# Refining a minibinder against a DUF4369 domain-containing protein

The target, a DUF4369 domain-containing protein from Alistipes ihumii: MKKAAFLISAILAAGCGVPENAFLVEGYVPTLKDSTRLILTRFEGEMLIPVDTAHATNGRFSFRYPATGKGRLAILTFSDDVSDMFLPLWSAPGEKAVITGDNNYKRTWSVKSRIPEQREAERYKQAAKRIREIAADFHGILQTVEYARCLGRQHRR

The starting minibinder, 72 residues long: GVRVTPEPDGVRIEARFPGARAARVLIRHGDRALLVPLERSADPDVFRVFVPKSKFPFVEGADYEILVDALL

The site spans three parts of the target: an edge running from Glu46 to Pro50, a largely hydrophobic patch including Leu76, Phe78, Met85 and Phe86, and a long C-terminal loop. The starting binder makes backbone hydrogen bonds to the edge through strand 4 and to the loop through strand 6, while strand 3 faces the patch.

Every complex here is modeled, and every binding outcome is predicted rather than measured. Each round applies a few swaps to the working design, the best binder so far.

## Along the target's loop and edge

Round 1 makes A62I and A70S, at alanines that only graze the target's loop. If we introduce these swaps, we see looser predicted binding. The binder adopts a different pose, its Ile62 backbone bonding to target Gln154, so neither swap can be singled out.

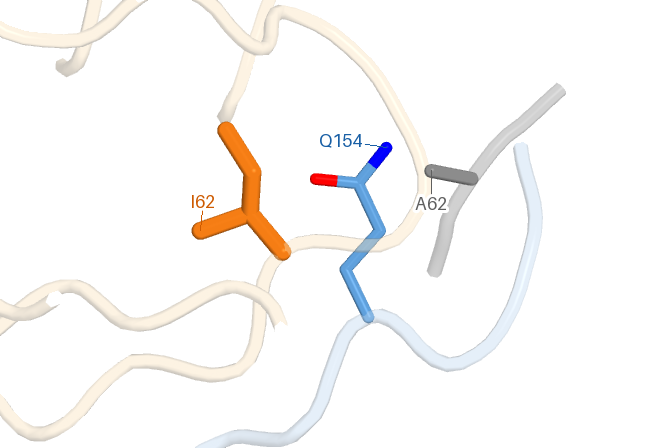
A62I near target Gln154, with the old binder laid onto the new pose, the old side chain gray, the new one orange and the target blue. Each close-up shows one of several predicted models, with close polar atoms joined by dashes; a bond that most other predictions lack is treated as absent in the text.

Round 2 makes V36Y and D69G. Binder Val36 rests against target Glu46, and binder Asp69 against target Met85 and Gln143. The thing to know about this pair is that it greatly weakens the predicted interaction. No reliable pose emerges; tyrosine may crowd the edge, or glycine may loosen strand 6.

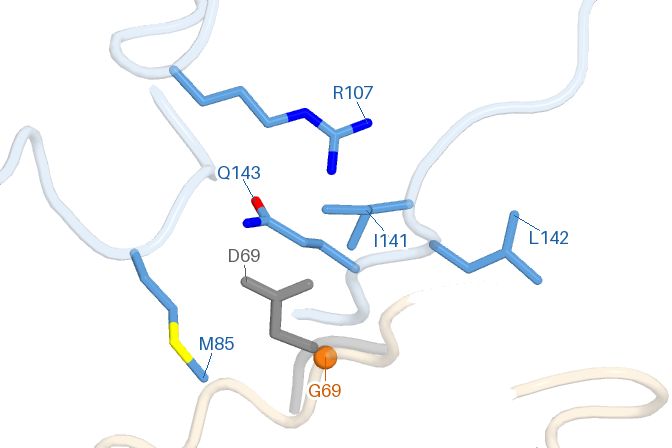
D69G laid onto the earlier pose, near target Met85, Arg107 and Gln143.

## The hydrophobic patch and its surroundings

Round 3 makes L26M and E65R. Binder Leu26 touches target Leu48, Met85 and Phe86, while binder Glu65 meets target Val145 and Tyr147. So, variant versus working design: the variant is predicted to bind tighter, and both swaps carry forward. In a shifted pose, binder Met26 trades target Leu48 for Leu76, and binder Arg65 forms a salt bridge with target Asp137. Methionine's flexibility and the new charge pair may both help.

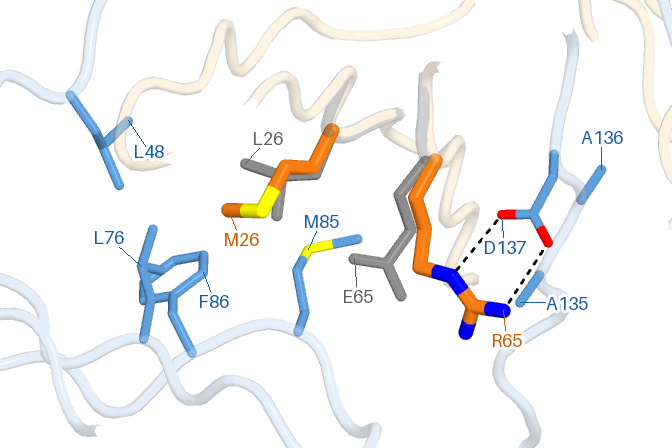
L26M and E65R near target Leu76, Met85 and Asp137, with the old binder superimposed.

Round 4 makes R28W and I66V. Binder Arg28 touches target Leu76 and hydrogen-bonds to the Thr77 backbone; binder Ile66 engages target Ala136 and Phe138. We flag this pair as probably much looser, by prediction. The pose changes, and binder Val66 scarcely reaches the loop. Tryptophan covers target Ile39, Leu76 and Phe78 but loses the hydrogen bond, which may matter more than added packing.

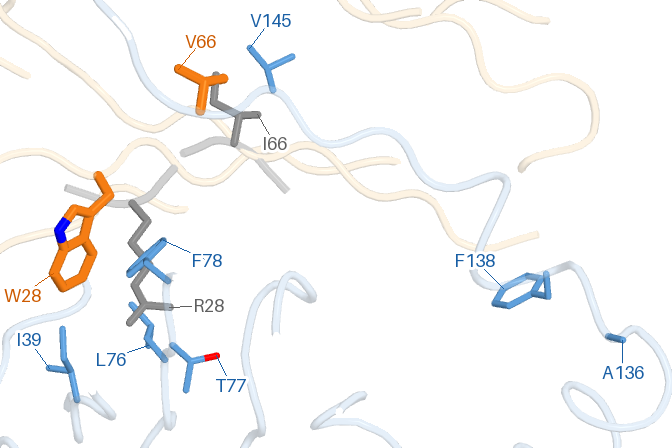
R28W and I66V with target Leu76, Thr77, Phe78 and Phe138.

Round 5 makes V2L, I27V and R28Q. Binder Val2 touches target Ile134, binder Ile27 has no lasting partner, and binder Arg28 holds target Thr77. Compared with the working design, this binder shows a gain in predicted affinity and replaces it. The pose shifts, bringing binder Leu2 onto target Thr144 and Glu146. Glutamine keeps the Thr77 bond, suggesting that a neutral donor suffices, though the swaps share the credit.

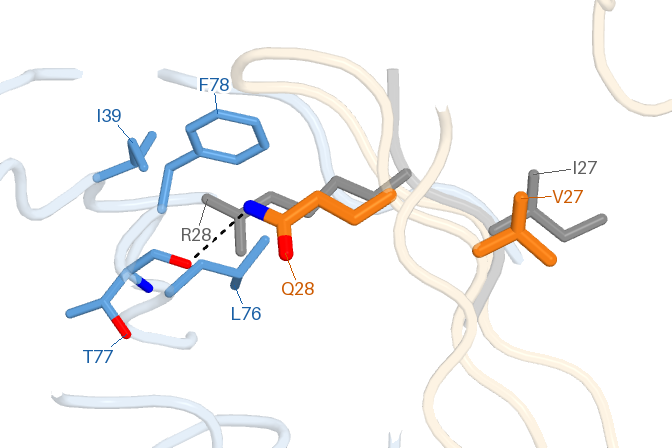
R28Q and I27V with target Leu76, Thr77 and Phe78.

## The binder's loops and tail

Round 6 makes G30E, D63I and L72Q. Binder Gly30 brushes target Phe78, binder Asp63 forms a salt bridge with target Arg149, and binder Leu72 engages target Gly140 and Leu142. Predicted binding remains comparable, so the working design stands. In a shifted pose, isoleucine meets target Glu146 and glutamine hardly touches anything. New packing by binder strand 1 may offset the losses.

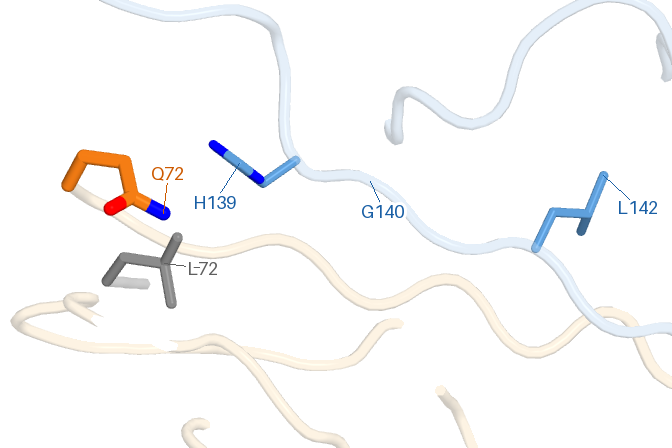
L72Q with target His139, Gly140 and Leu142.

Round 7 makes K55R and L72P, altering the binder's salt bridge to target Glu46 and that same terminal leucine. If we introduce these, modeled binding becomes looser. Arginine preserves the bridge, while proline moves to target Arg132. Proline's rigid backbone, lacking an amide hydrogen, may explain the lost bond to target Gly140.

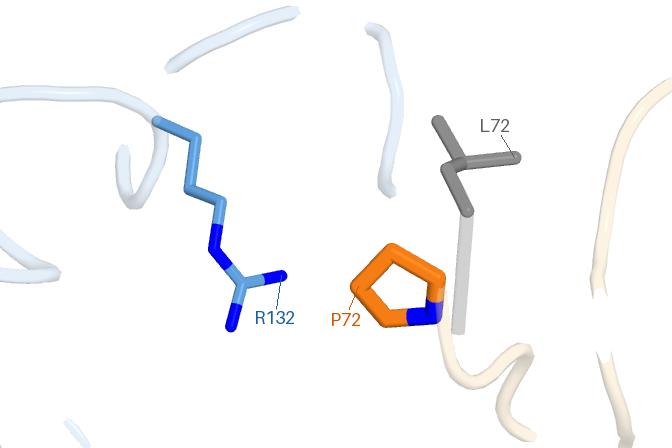
L72P near target Arg132, with the old binder superimposed.

## Around binder strands 4 and 6

Round 8 makes Q28T, L35D and F58A. Binder Gln28 bonds to target Thr77, binder Leu35 pairs with target Glu46 and touches Phe86, and binder Phe58 skims target Cys150. The thing to know is that these swaps sharply weaken the computed interaction. The pose changes and both hydrogen bonds vanish. Threonine is probably too short, and aspartate puts a charge against an aromatic ring.

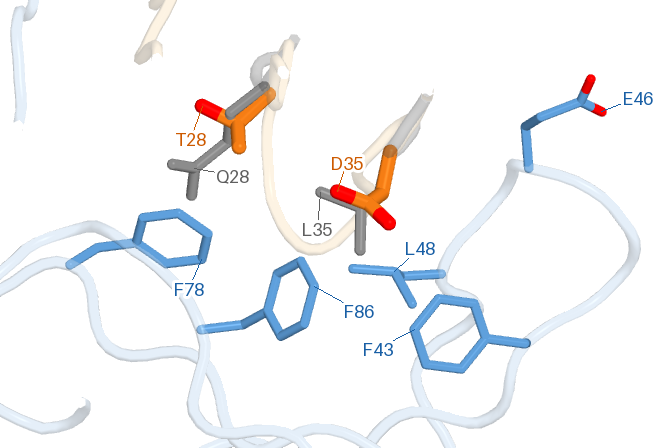
L35D and Q28T near target Glu46, Phe78 and Phe86, with the old binder superimposed.

Round 9 makes F17L, A33I and R65W. Binder Phe17 touches target Leu142, and binder Ala33 pairs with target Leu48. Binder Arg65 by now hydrogen-bonds to target Thr77, Ser83 and Tyr147. So, variant versus working design: the variant is predicted to bind far more weakly. Its pose is uncertain, but tryptophan probably cannot replace arginine's hydrogen bonds, and isoleucine may crowd the edge.

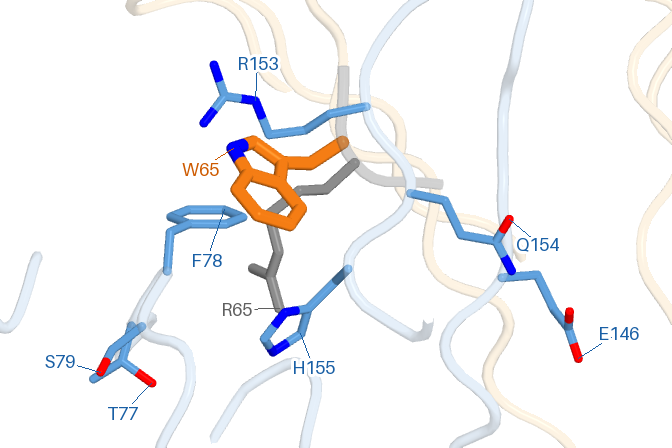
R65W with target Thr77, Phe78 and Ser79.

Round 10 makes L35M and Y64W. Binder Leu35 lies against target Phe86; binder Tyr64 shares a backbone bond with target Ala148 and touches Cys150. The prediction flags this pair as probably much looser. Methionine keeps leucine's contacts, while tryptophan packs without the backbone bond. Binder Glu60 and Gly61 also lose contacts, so the larger ring may disturb the target's loop.

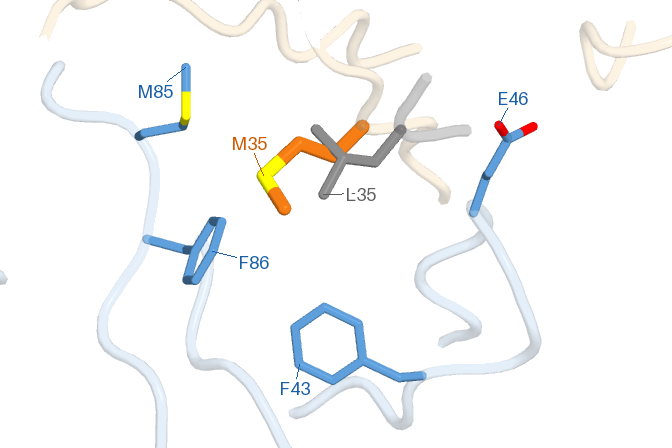
L35M with target Phe43, Glu46, Met85 and Phe86.

Round 11 makes L35I, R65H and L71F. Binder Leu35 and Arg65 sit on the patch, and binder Leu71 grazes target Gly140. Compared with the working design, the variant shows a loss of predicted affinity. Isoleucine adds a contact with target Leu48, and phenylalanine finds no partner. Histidine touches target Phe78 and Val145 but drops arginine's hydrogen bonds, a likely cost.

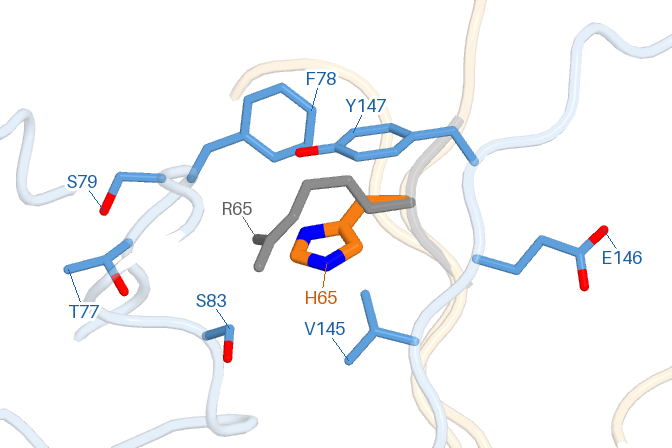
R65H with target Thr77, Phe78, Ser83 and Tyr147.

Round 12 makes R32Y and V68I. Binder Arg32 lies across target Met47 and Pro50, and binder Val68 pairs with the backbone of target Thr144. Predicted binding deteriorates. Tyrosine adds target Ile49, but isoleucine pairs with target Val145 instead. That slip may explain why binder Asp69 loses its salt bridge to target Arg107.

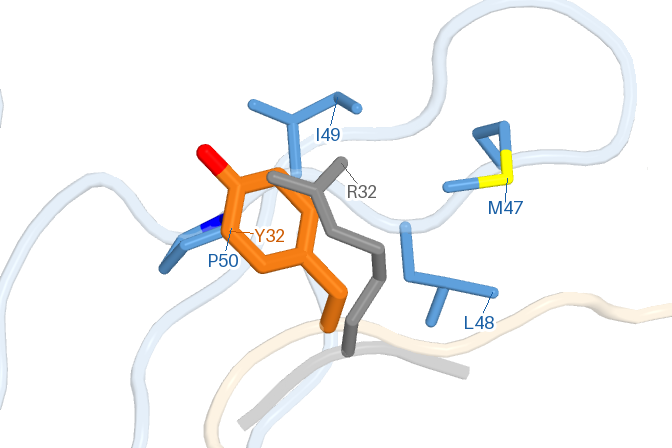
R32Y with target Met47, Ile49 and Pro50.

## From the rim to target Met85

Round 13 makes P8E and G30Q. Binder Pro8 has no regular target contact, and binder Gly30 lightly meets target Phe78. If we introduce both, predicted binding holds steady, and neither is kept. Glutamate finds no partner and glutamine only brushes target Arg37 and Phe78, suggesting that these positions contribute little.

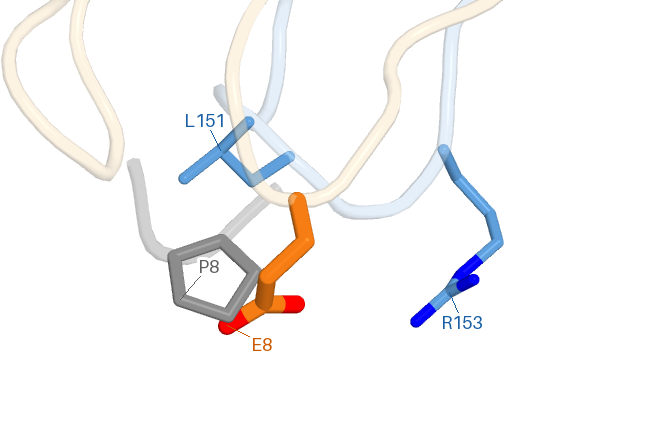
P8E with target Leu151 and Arg153.

Round 14 combines G30E and D63I, beside target Phe78 and Arg149, with L67D. Binder Leu67 touches target Asp84, Met85 and Val145. The thing to know about this trio is that it strengthens the predicted interaction, so all three carry forward. Binder Glu30 stays peripheral, while binder Ile63 and Asp67 rest on target Arg149 and Met85, respectively. Binder Arg65 gains bonds to the backbone of target Val82 and Asp84, perhaps helped by the neighboring aspartate. Round 6 points toward L67D as the difference, but its L72Q clouds the comparison.

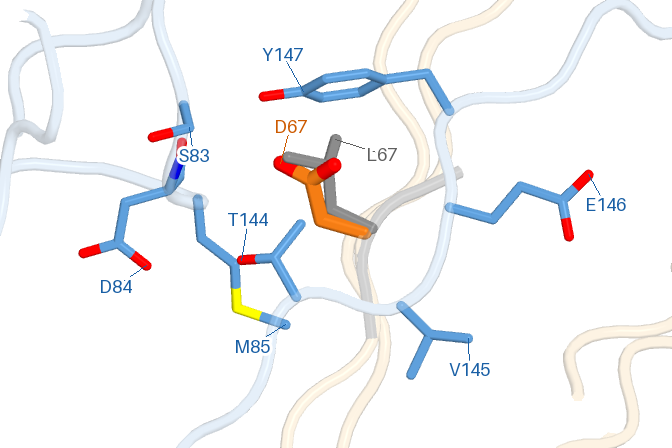
L67D with target Asp84, Met85 and Val145.

Round 15 makes Y64L, R65K and A70D. Binder Tyr64 touches target Cys150, binder Arg65 holds its expanded network, and binder Ala70 is unengaged. So, variant versus working design: the variant's modeled binding is far weaker. The pose shifts, leucine gains a backbone bond to target Cys150, and aspartate remains free. Lysine keeps only the hydrogen bond to target Asp84, suggesting that charge alone cannot replace arginine's branched donor group.

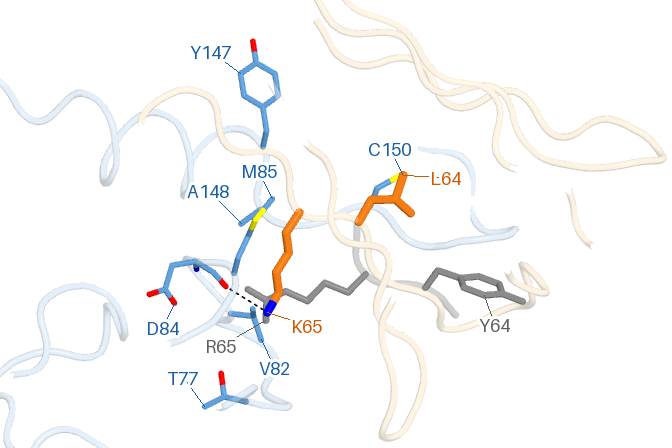
R65K and Y64L near target Thr77, Asp84 and Cys150, with the old binder superimposed.

Round 16 makes L2R, D67T and V68K. Binder Leu2 touches target Glu146, and binder Asp67 and, faintly, Val68 meet target Met85. We flag this set as probably far looser in the model. Arginine gains a salt bridge to Glu146, threonine adds target Val145, and lysine finds no partner. The pose shifts, separating binder Gln28 from target Leu76 and binder Leu35 from target Met85, which may outweigh the gains.

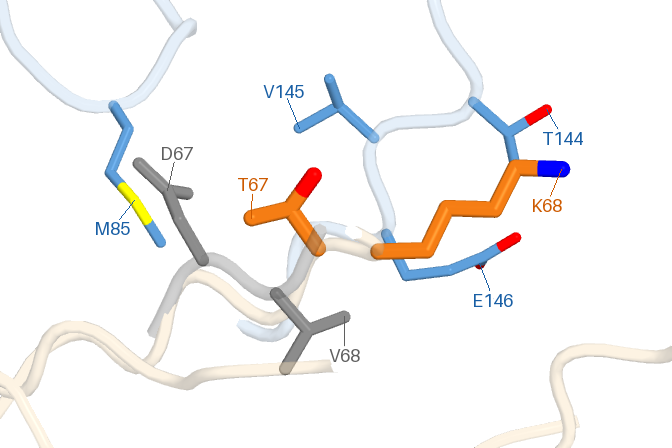
D67T and V68K near target Met85, Thr144 and Val145, with the old binder superimposed.

## The whole interface

The best design comes from round 14 and carries V2L, L26M, I27V, R28Q, G30E, D63I, E65R and L67D. It is predicted to bind far better than the starting binder, with a confidently modeled interface.

Its sequence: GLRVTPEPDGVRIEARFPGARAARVMVQHEDRALLVPLERSADPDVFRVFVPKSKFPFVEGAIYRIDVDALL

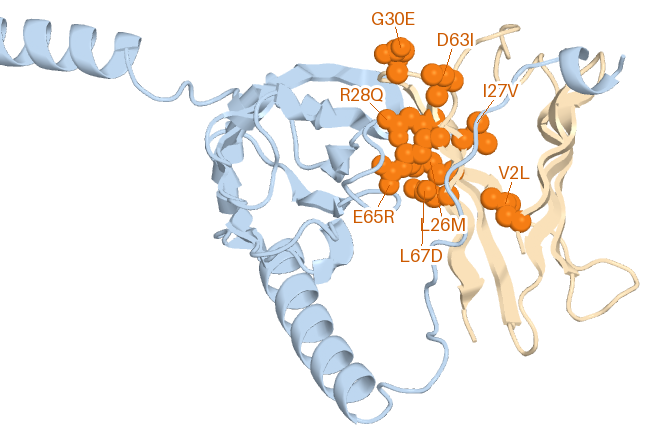
The final complex, with the target pale blue, the binder pale orange and the changed side chains as orange spheres.

The predictions favor a binder that pairs its backbone at positions 33 and 35 with target Leu48 and Glu46, and covers the patch with hydrophobic side chains, methionine at 26 and leucine at 35. They also favor donors that reach the target's exposed backbone: glutamine at 28 for target Thr77, and arginine at 65 for the target stretch from Thr77 to Asp84, perhaps supported by aspartate at 67. Binder Asp31 and Lys55 add salt bridges to target Arg37 and Glu46.

The predictions disfavor variants that give up the hydrogen bonds at binder positions 28 or 65, replace Leu35, or enlarge positions 64 or 68 against the target's loop. Because every swap comes with others, these preferences remain inferences, but added packing repeatedly appears a poor trade for established hydrogen bonds.